Student: What are the two sequences?

Tutor: The target is a transporter substrate-binding domain-containing protein from Pseudomonadaceae, possibly just one domain of it: MLCLSTATAQAAPASPELVVGYYDFPPEIYTDAEGFVHGPVIDLTRQVLKEAGYRAVYRQLASARLYRDLIEGNIDLWVGAAGKPGLVEHTLESRNILGQTRINLYFRPDTRPPRIPEDLVGKELIVLGGYSYSQDLAALFDNADMALQLRRTGTHESALQMLMHRRADYVLGYQSPMQEAVRKAGMDMLPHLALQDVPIRFIISRRSHDSLGLRDALDRAYERLSQDNQDIRLPLPSARAAWPLP

The starting design is a 66-residue minibinder: MKTAREKYIEESIEDLLEQVSTYKDNPFISKSMLEDFFQQVEYYAGNDPKYKKELEEVKKRIEELE

The predicted pose of the binder on its target:
Amino acid sequence: MLCLSTATAQAAPASPELVVGYYDFPPEIYTDAEGFVHGPVIDLTRQVLKEAGYRAVYRQLASARLYRDLIEGNIDLWVGAAGKPGLVEHTLESRNILGQTRINLYFRPDTRPPRIPEDLVGKELIVLGGYSYSQDLAALFDNADMALQLRRTGTHESALQMLMHRRADYVLGYQSPMQEAVRKAGMDMLPHLALQDVPIRFIISRRSHDSLGLRDALDRAYERLSQDNQDIRLPLPSARAAWPLP
Amino acid sequence: MKTAREKYIEESIEDLLEQVSTYKDNPFISKSMLEDFFQQVEYYAGNDPKYKKELEEVKKRIEELE
Repeated sequence: MLCLSTATAQAAPASPELVVGYYDFPPEIYTDAEGFVHGPVIDLTRQVLKEAGYRAVYRQLASARLYRDLIEGNIDLWVGAAGKPGLVEHTLESRNILGQTRINLYFRPDTRPPRIPEDLVGKELIVLGGYSYSQDLAALFDNADMALQLRRTGTHESALQMLMHRRADYVLGYQSPMQEAVRKAGMDMLPHLALQDVPIRFIISRRSHDSLGLRDALDRAYERLSQDNQDIRLPLPSARAAWPLP
Repeated sequence: MKTAREKYIEESIEDLLEQVSTYKDNPFISKSMLEDFFQQVEYYAGNDPKYKKELEEVKKRIEELE
């Protein structure tokens, strides 16, 4: 046993590694054909993690599984919509806002744009199963005077198809994945009304090792990068499909 | 007879003006919502001179909101 010297105990430490959970949210976050994750949100995340001295592995999850894995500490970090009911008690959110996502009410092109809230009374609304909407929208859905009929679907693509086949009056959807669904259907834009802008933050499991320290490190790294680059905040994605076709 | 495009633009301008006038009294209306709605109407109107003056007036009123 020639290698028992205490000198081997002084090998340079590896950078701390985080498990970053994500679900596809194109064009902001997507997985290529080879299984690698891309998009402006991921690019910013990599940049901040490098500045903070962390390495990351990225784990693609369905949204409901991602939320559960955050709660249970099976992932350390998600970069996504802040303030979700059921997560806030189990997570820390960065102080810095990285960007915005938008929740829209979508309707068919032959529908007169609704007045909010009065034209929603008694209407059938498609919502996405496995996504949590903001507390304000949840309160609107729970208001008995609205008499809303909620329908669930699994994807924005399904929601778009249901809407266009007149299986509901409206869809409540996120702007980025709905724009992708609209683009894939050969449309440039689907009429909508913006209901809420939701901040994108670093969302950290409270079960992560030194979760408070991690949040503080990410916030400081973001602030240093902002000073160097003036504005690294993600822009709100266009309501039109802005990214080039292949 | 009006096209579907013209009907959308004209109904939307009417709705935008109403919402701007009631802005402070409706907690479900935000400036961001009105800006996005206006941008959609601009998209459908394109460079059509029929709507240019009205769109400029609507834009000005939205910009003046707090």

Student: Where do they meet?

Tutor: Mainly along two stretches of the target, F107 to P117 and D188 to L195, with R102, a helical patch around L140 and the region near R240 alongside. The binder brings its first two helices and the loop between them. All structures and outcomes here come from computation, with no affinity measured. Each design is compared with the template, the best design so far.

Student: What does F28W do to the binder?

Tutor: It is predicted to be very harmful. F28 sits in the binder's loop, against the target's I116, P117 and L140. With tryptophan, the binder has no reliable placement. The larger ring may not fit this nonpolar patch.

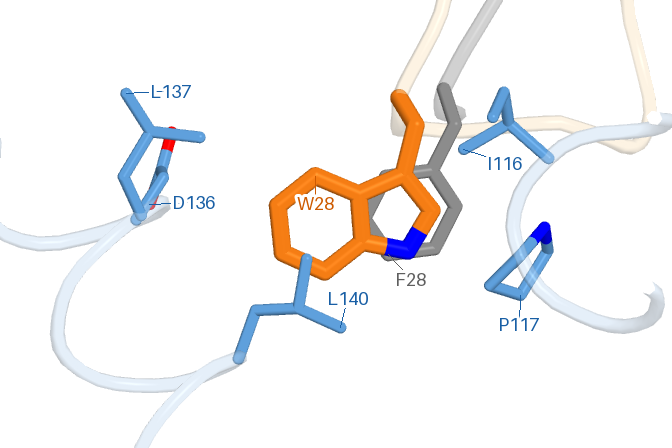
F28W beside the target's I116, P117, D136, L137 and L140, with the old side chain gray, the new one orange and target residues blue. Here and below, any dashes link polar atoms that lie close in one sampled model; only those that persist from model to model count as bonds in the text.

Student: What about Y8E, in the first helix?

Tutor: The prediction is strongly harmful. Y8 only grazes the target's P113, yet with glutamate no dependable complex emerges. Perhaps a charge is poorly suited to this proline-rich neighborhood, or the ring supports the binder's own fold.

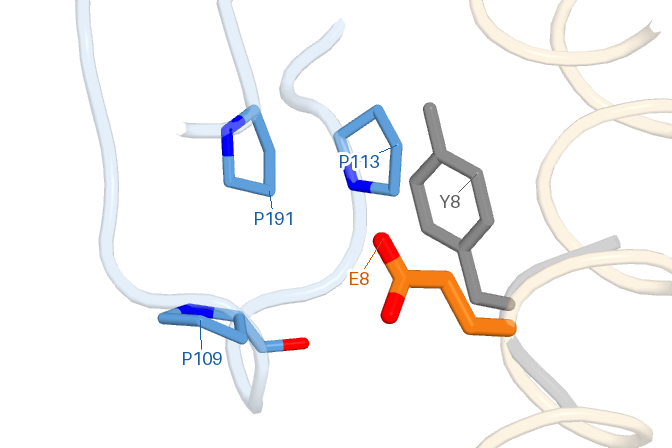
Y8E, laid onto the earlier design's pose, near the target's P109, P113 and P191.

Student: And I29L, in the loop?

Tutor: That is predicted to be very harmful. I29 has no consistent contact with the target, so contacts do not explain why the pose becomes uncertain. Leucine branches farther from the backbone than isoleucine, which might alter the loop's shape.

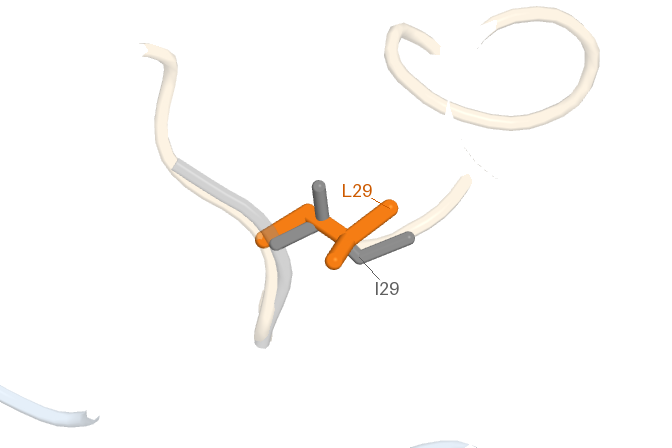
I29L, laid onto the earlier design's pose, with no target residue close enough to draw.

Student: How does Y8F fare?

Tutor: It is predicted to be helpful. Where tyrosine brushed the target's P113, phenylalanine rests against P191, although the binder's Y43 loses its contact with the target's R240. Together with Y8E, this suggests that the position prefers a ring without a polar tip. Y8F joins the template.

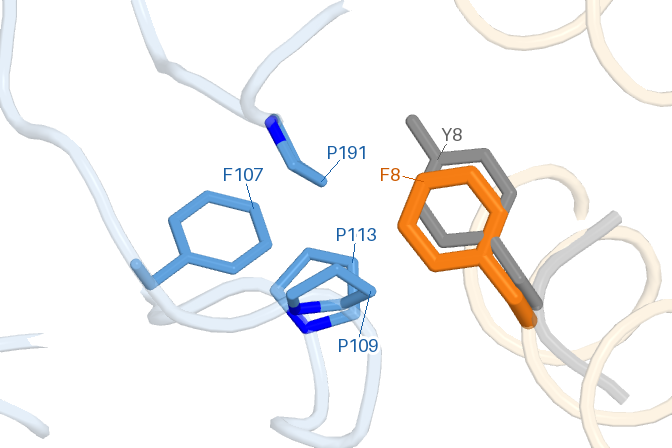
Y8F among the target's F107, P109, P113 and P191.

Student: What happens with S12V and F28S together?

Tutor: The pair is predicted to be severely harmful, leaving no trustworthy pose. In the template, S12 of the first helix just reaches the target's P113, while F28 lies against I116, D136 and L140. Losing that ring is a plausible cause, but the two edits cannot be separated.

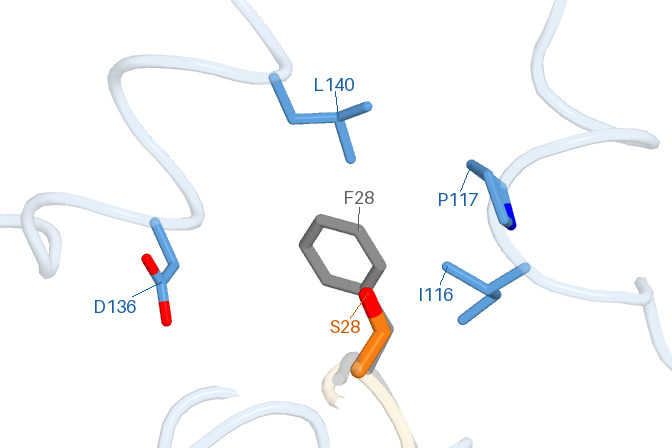
F28S, laid onto the earlier design's pose, with the target's I116, P117, D136 and L140.

Student: And F28W alone, now that the template has F8?

Tutor: Again the prediction is very harmful. Phenylalanine's fit against the target's I116, D136 and L140 gives way to an unresolved complex. The gain at position 8 does not appear to make tryptophan acceptable here.

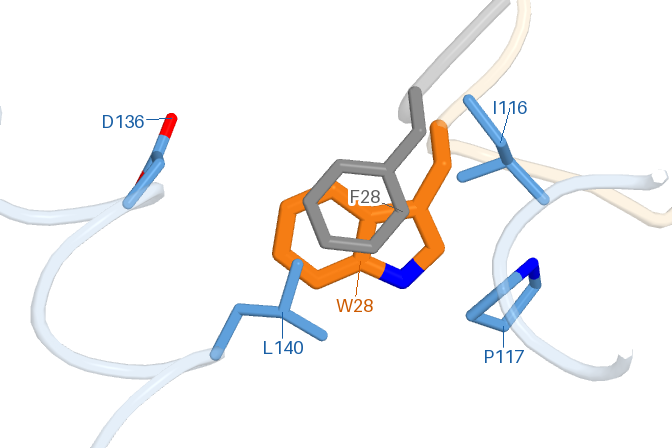
F28W next to the target's I116, P117, D136 and L140.

Student: What does E18R do?

Tutor: It is predicted to be harmless, with no real gain. E18, in the first helix, forms a salt bridge with the target's R115. Arginine lies against R115 instead, bringing like charges close. That bridge may contribute little, or the new contact may offset its loss. The template keeps E18.

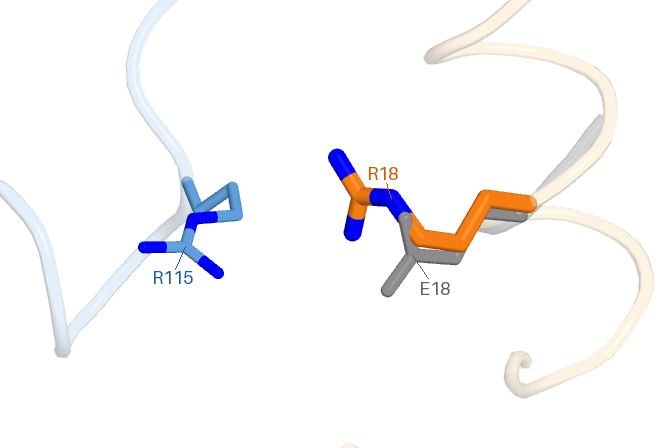
E18R beside the target's R115.

Student: What about M33F with F37L, in the second helix?

Tutor: Together they are predicted to be very harmful. M33 lies against the target's L193 and A194, and F37 against F107, P113 and L193. After the edits, the binder cannot be placed with confidence. A rigid ring might crowd position 33, or leucine might underfill position 37; either or both could be responsible.

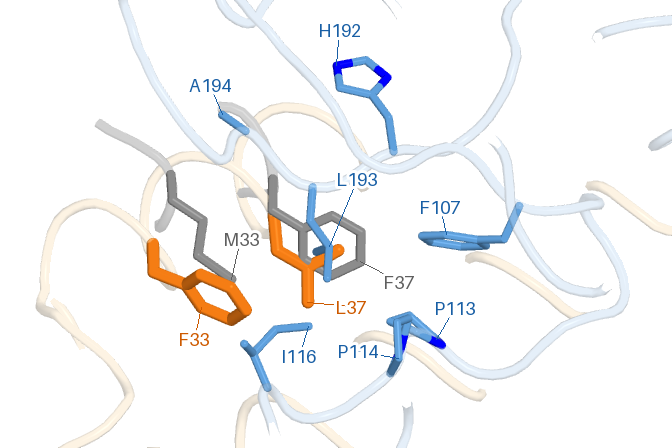
M33F and F37L with the target's F107, P113, P114, I116, H192, L193 and A194.

Student: And N26L with F28W?

Tutor: A strongly harmful effect is predicted. In the loop, N26 hydrogen-bonds to the backbone of the target's I116, and F28 touches I116, D136 and L140. The variant has no convincing pose. Leucine's side chain cannot make that hydrogen bond, but F28W does great damage alone, so this says little about N26L.

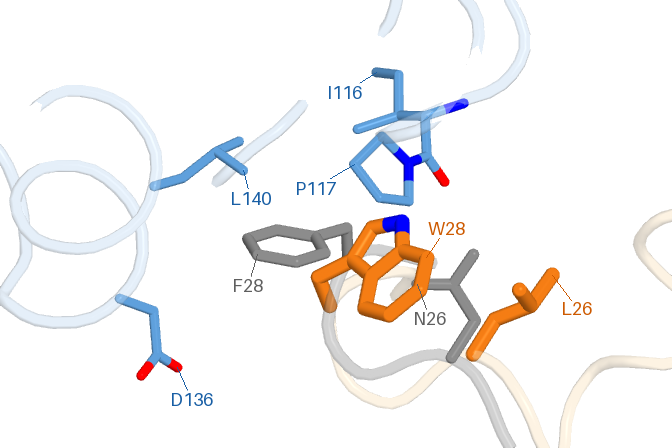
N26L and F28W, laid onto the earlier design's pose, near the target's I116, P117, D136 and L140.

Student: How does M33S turn out?

Tutor: The prediction is that it is helpful. Methionine leaned on the target's L193 and A194. Serine gives up L193, stays against A194 and hydrogen-bonds to its backbone. A strand with an available backbone group seems to suit a small polar partner better than a long nonpolar one. M33S is carried forward alongside Y8F.

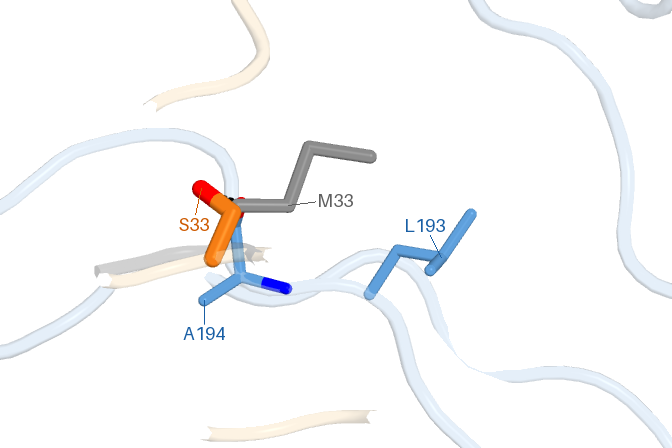
M33S with the target's L193 and A194.

Student: What do P27V and Q39S do together?

Tutor: They are predicted to be very harmful. P27, in the loop, skims the target's D136, and Q39, in the second helix, skims A239 and R240. Such light contacts hardly explain why the pose becomes unreliable. Proline may hold the loop in shape beside F28, but neither edit is isolated.

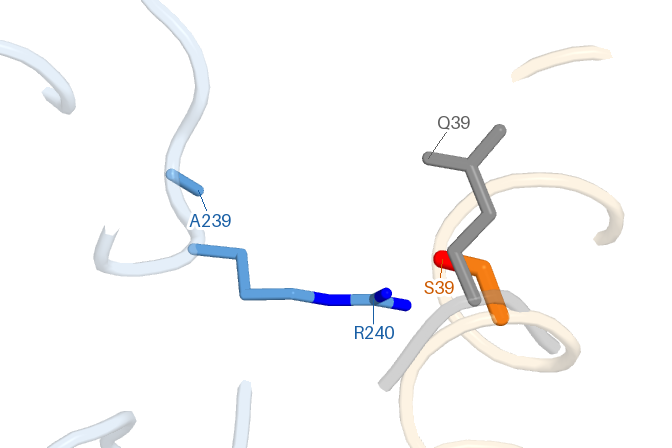
Q39S near the target's A239 and R240.

Student: And P49E?

Tutor: It comes out as harmless in the prediction, with essentially no change. The position lies in the third helix, and neither proline nor glutamate keeps in touch with the target. The template stays as it is.

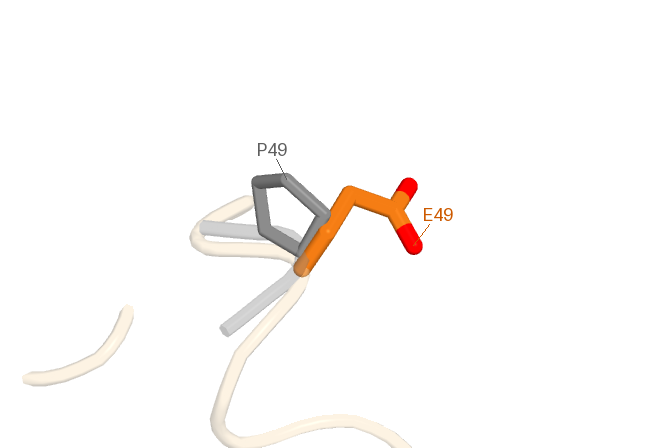
P49E, with no target residue near enough to be drawn.

Student: What about F28N?

Tutor: It is predicted to be severely harmful. In this template, F28 nestles among the target's I116, P117, D136, L137 and L140, and with asparagine no clear binding arrangement remains. Since both a larger ring and a smaller polar group fare badly, the patch probably demands the right size as well as nonpolar character.

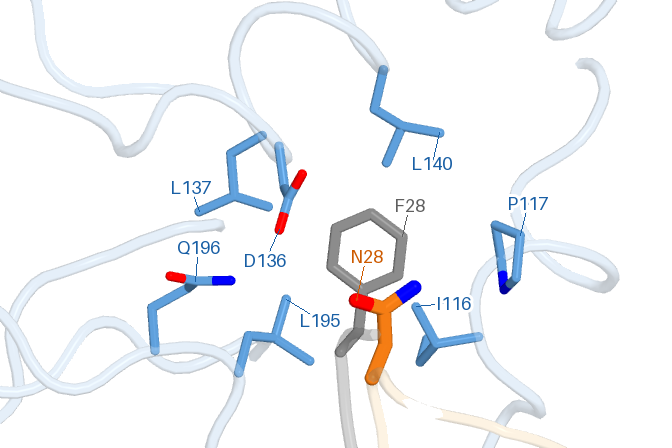
F28N, laid onto the earlier design's pose, with the target's I116, P117, D136, L137, L140, L195 and Q196.

Student: How do I29M and G46A fare?

Tutor: The pair is predicted to be harmless, about level with the template. I29 now lightly touches the target's I116, A194 and L195, and methionine settles against L193 instead. Loop position 46 stays clear of the target with either residue. Methionine's flexibility may let it fit where leucine did not, though the template differs and G46A comes with it. Neither edit is kept.

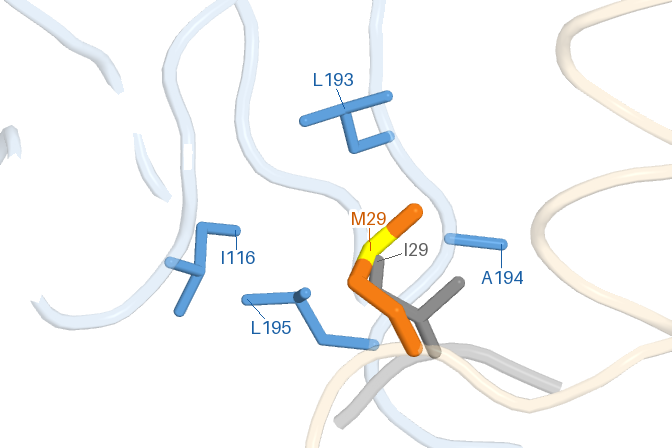
I29M with the target's I116, L193, A194 and L195.

Student: And D15F with Q39E?

Tutor: This combination is predicted to be helpful. D15, in the first helix, only brushed the target's P113 and R115 in the template; phenylalanine lies against both and reaches L193. Q39 grazed the target's A239 and R240, while glutamate rests against R240. The ring may cover more nonpolar surface, and the acid may suit the nearby positive charge, although no salt bridge is seen. The credit cannot be divided, and both edits enter the template.

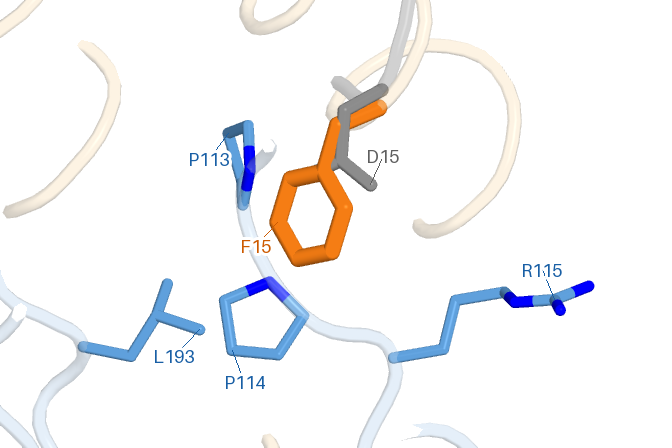
D15F against the target's P113, P114, R115 and L193.

Student: Which design is best overall?

Tutor: The one carrying Y8F, D15F, M33S and Q39E, which has a confident modelled interface and is predicted to be far better than the start: MKTAREKFIEESIEFLLEQVSTYKDNPFISKSSLEDFFEQVEYYAGNDPKYKKELEEVKKRIEELE

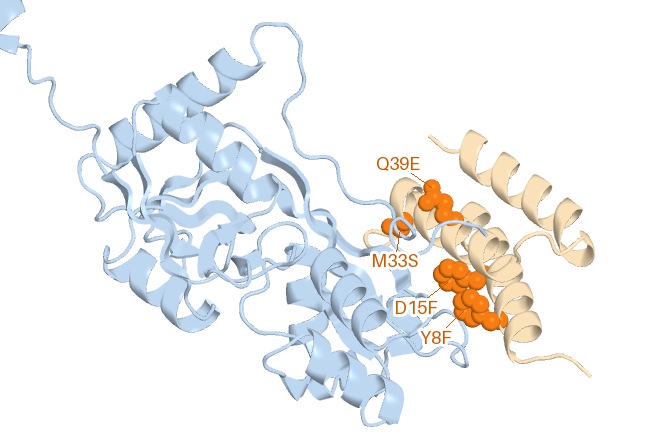
The whole final complex, with the target pale blue, the binder pale orange and side chains that differ from the start as orange spheres.

Student: So what does this target want from a binder?

Tutor: The predictions favor phenylalanines on its nonpolar patches. The clearest case is the binder's F28, against the target's I116, P117, L137 and L140. F8 meets the target's F107 and P191, while F15 and F37 share P113 and L193, though neither of those two rings is tested alone.

They also favor a small hydrogen-bonding side chain at binder position 33, facing the backbone of the target's A194. Other polar contacts persist without being individually tested: the binder's N26 with the backbone of I116, S32 and D36 with R102, D36 and Q40 with H192, Y43 with D188, and Y44 with the backbone of M189. Glutamate at 39 suits the best design, whereas binder positions 18 and 49 appear tolerant.

The predictions argue against enlarging F28 or making it polar, against glutamate at 8 and leucine at 29, and against the pairs M33F with F37L and P27V with Q39S. The binder's loop deserves particular care, even where it has little contact with the target.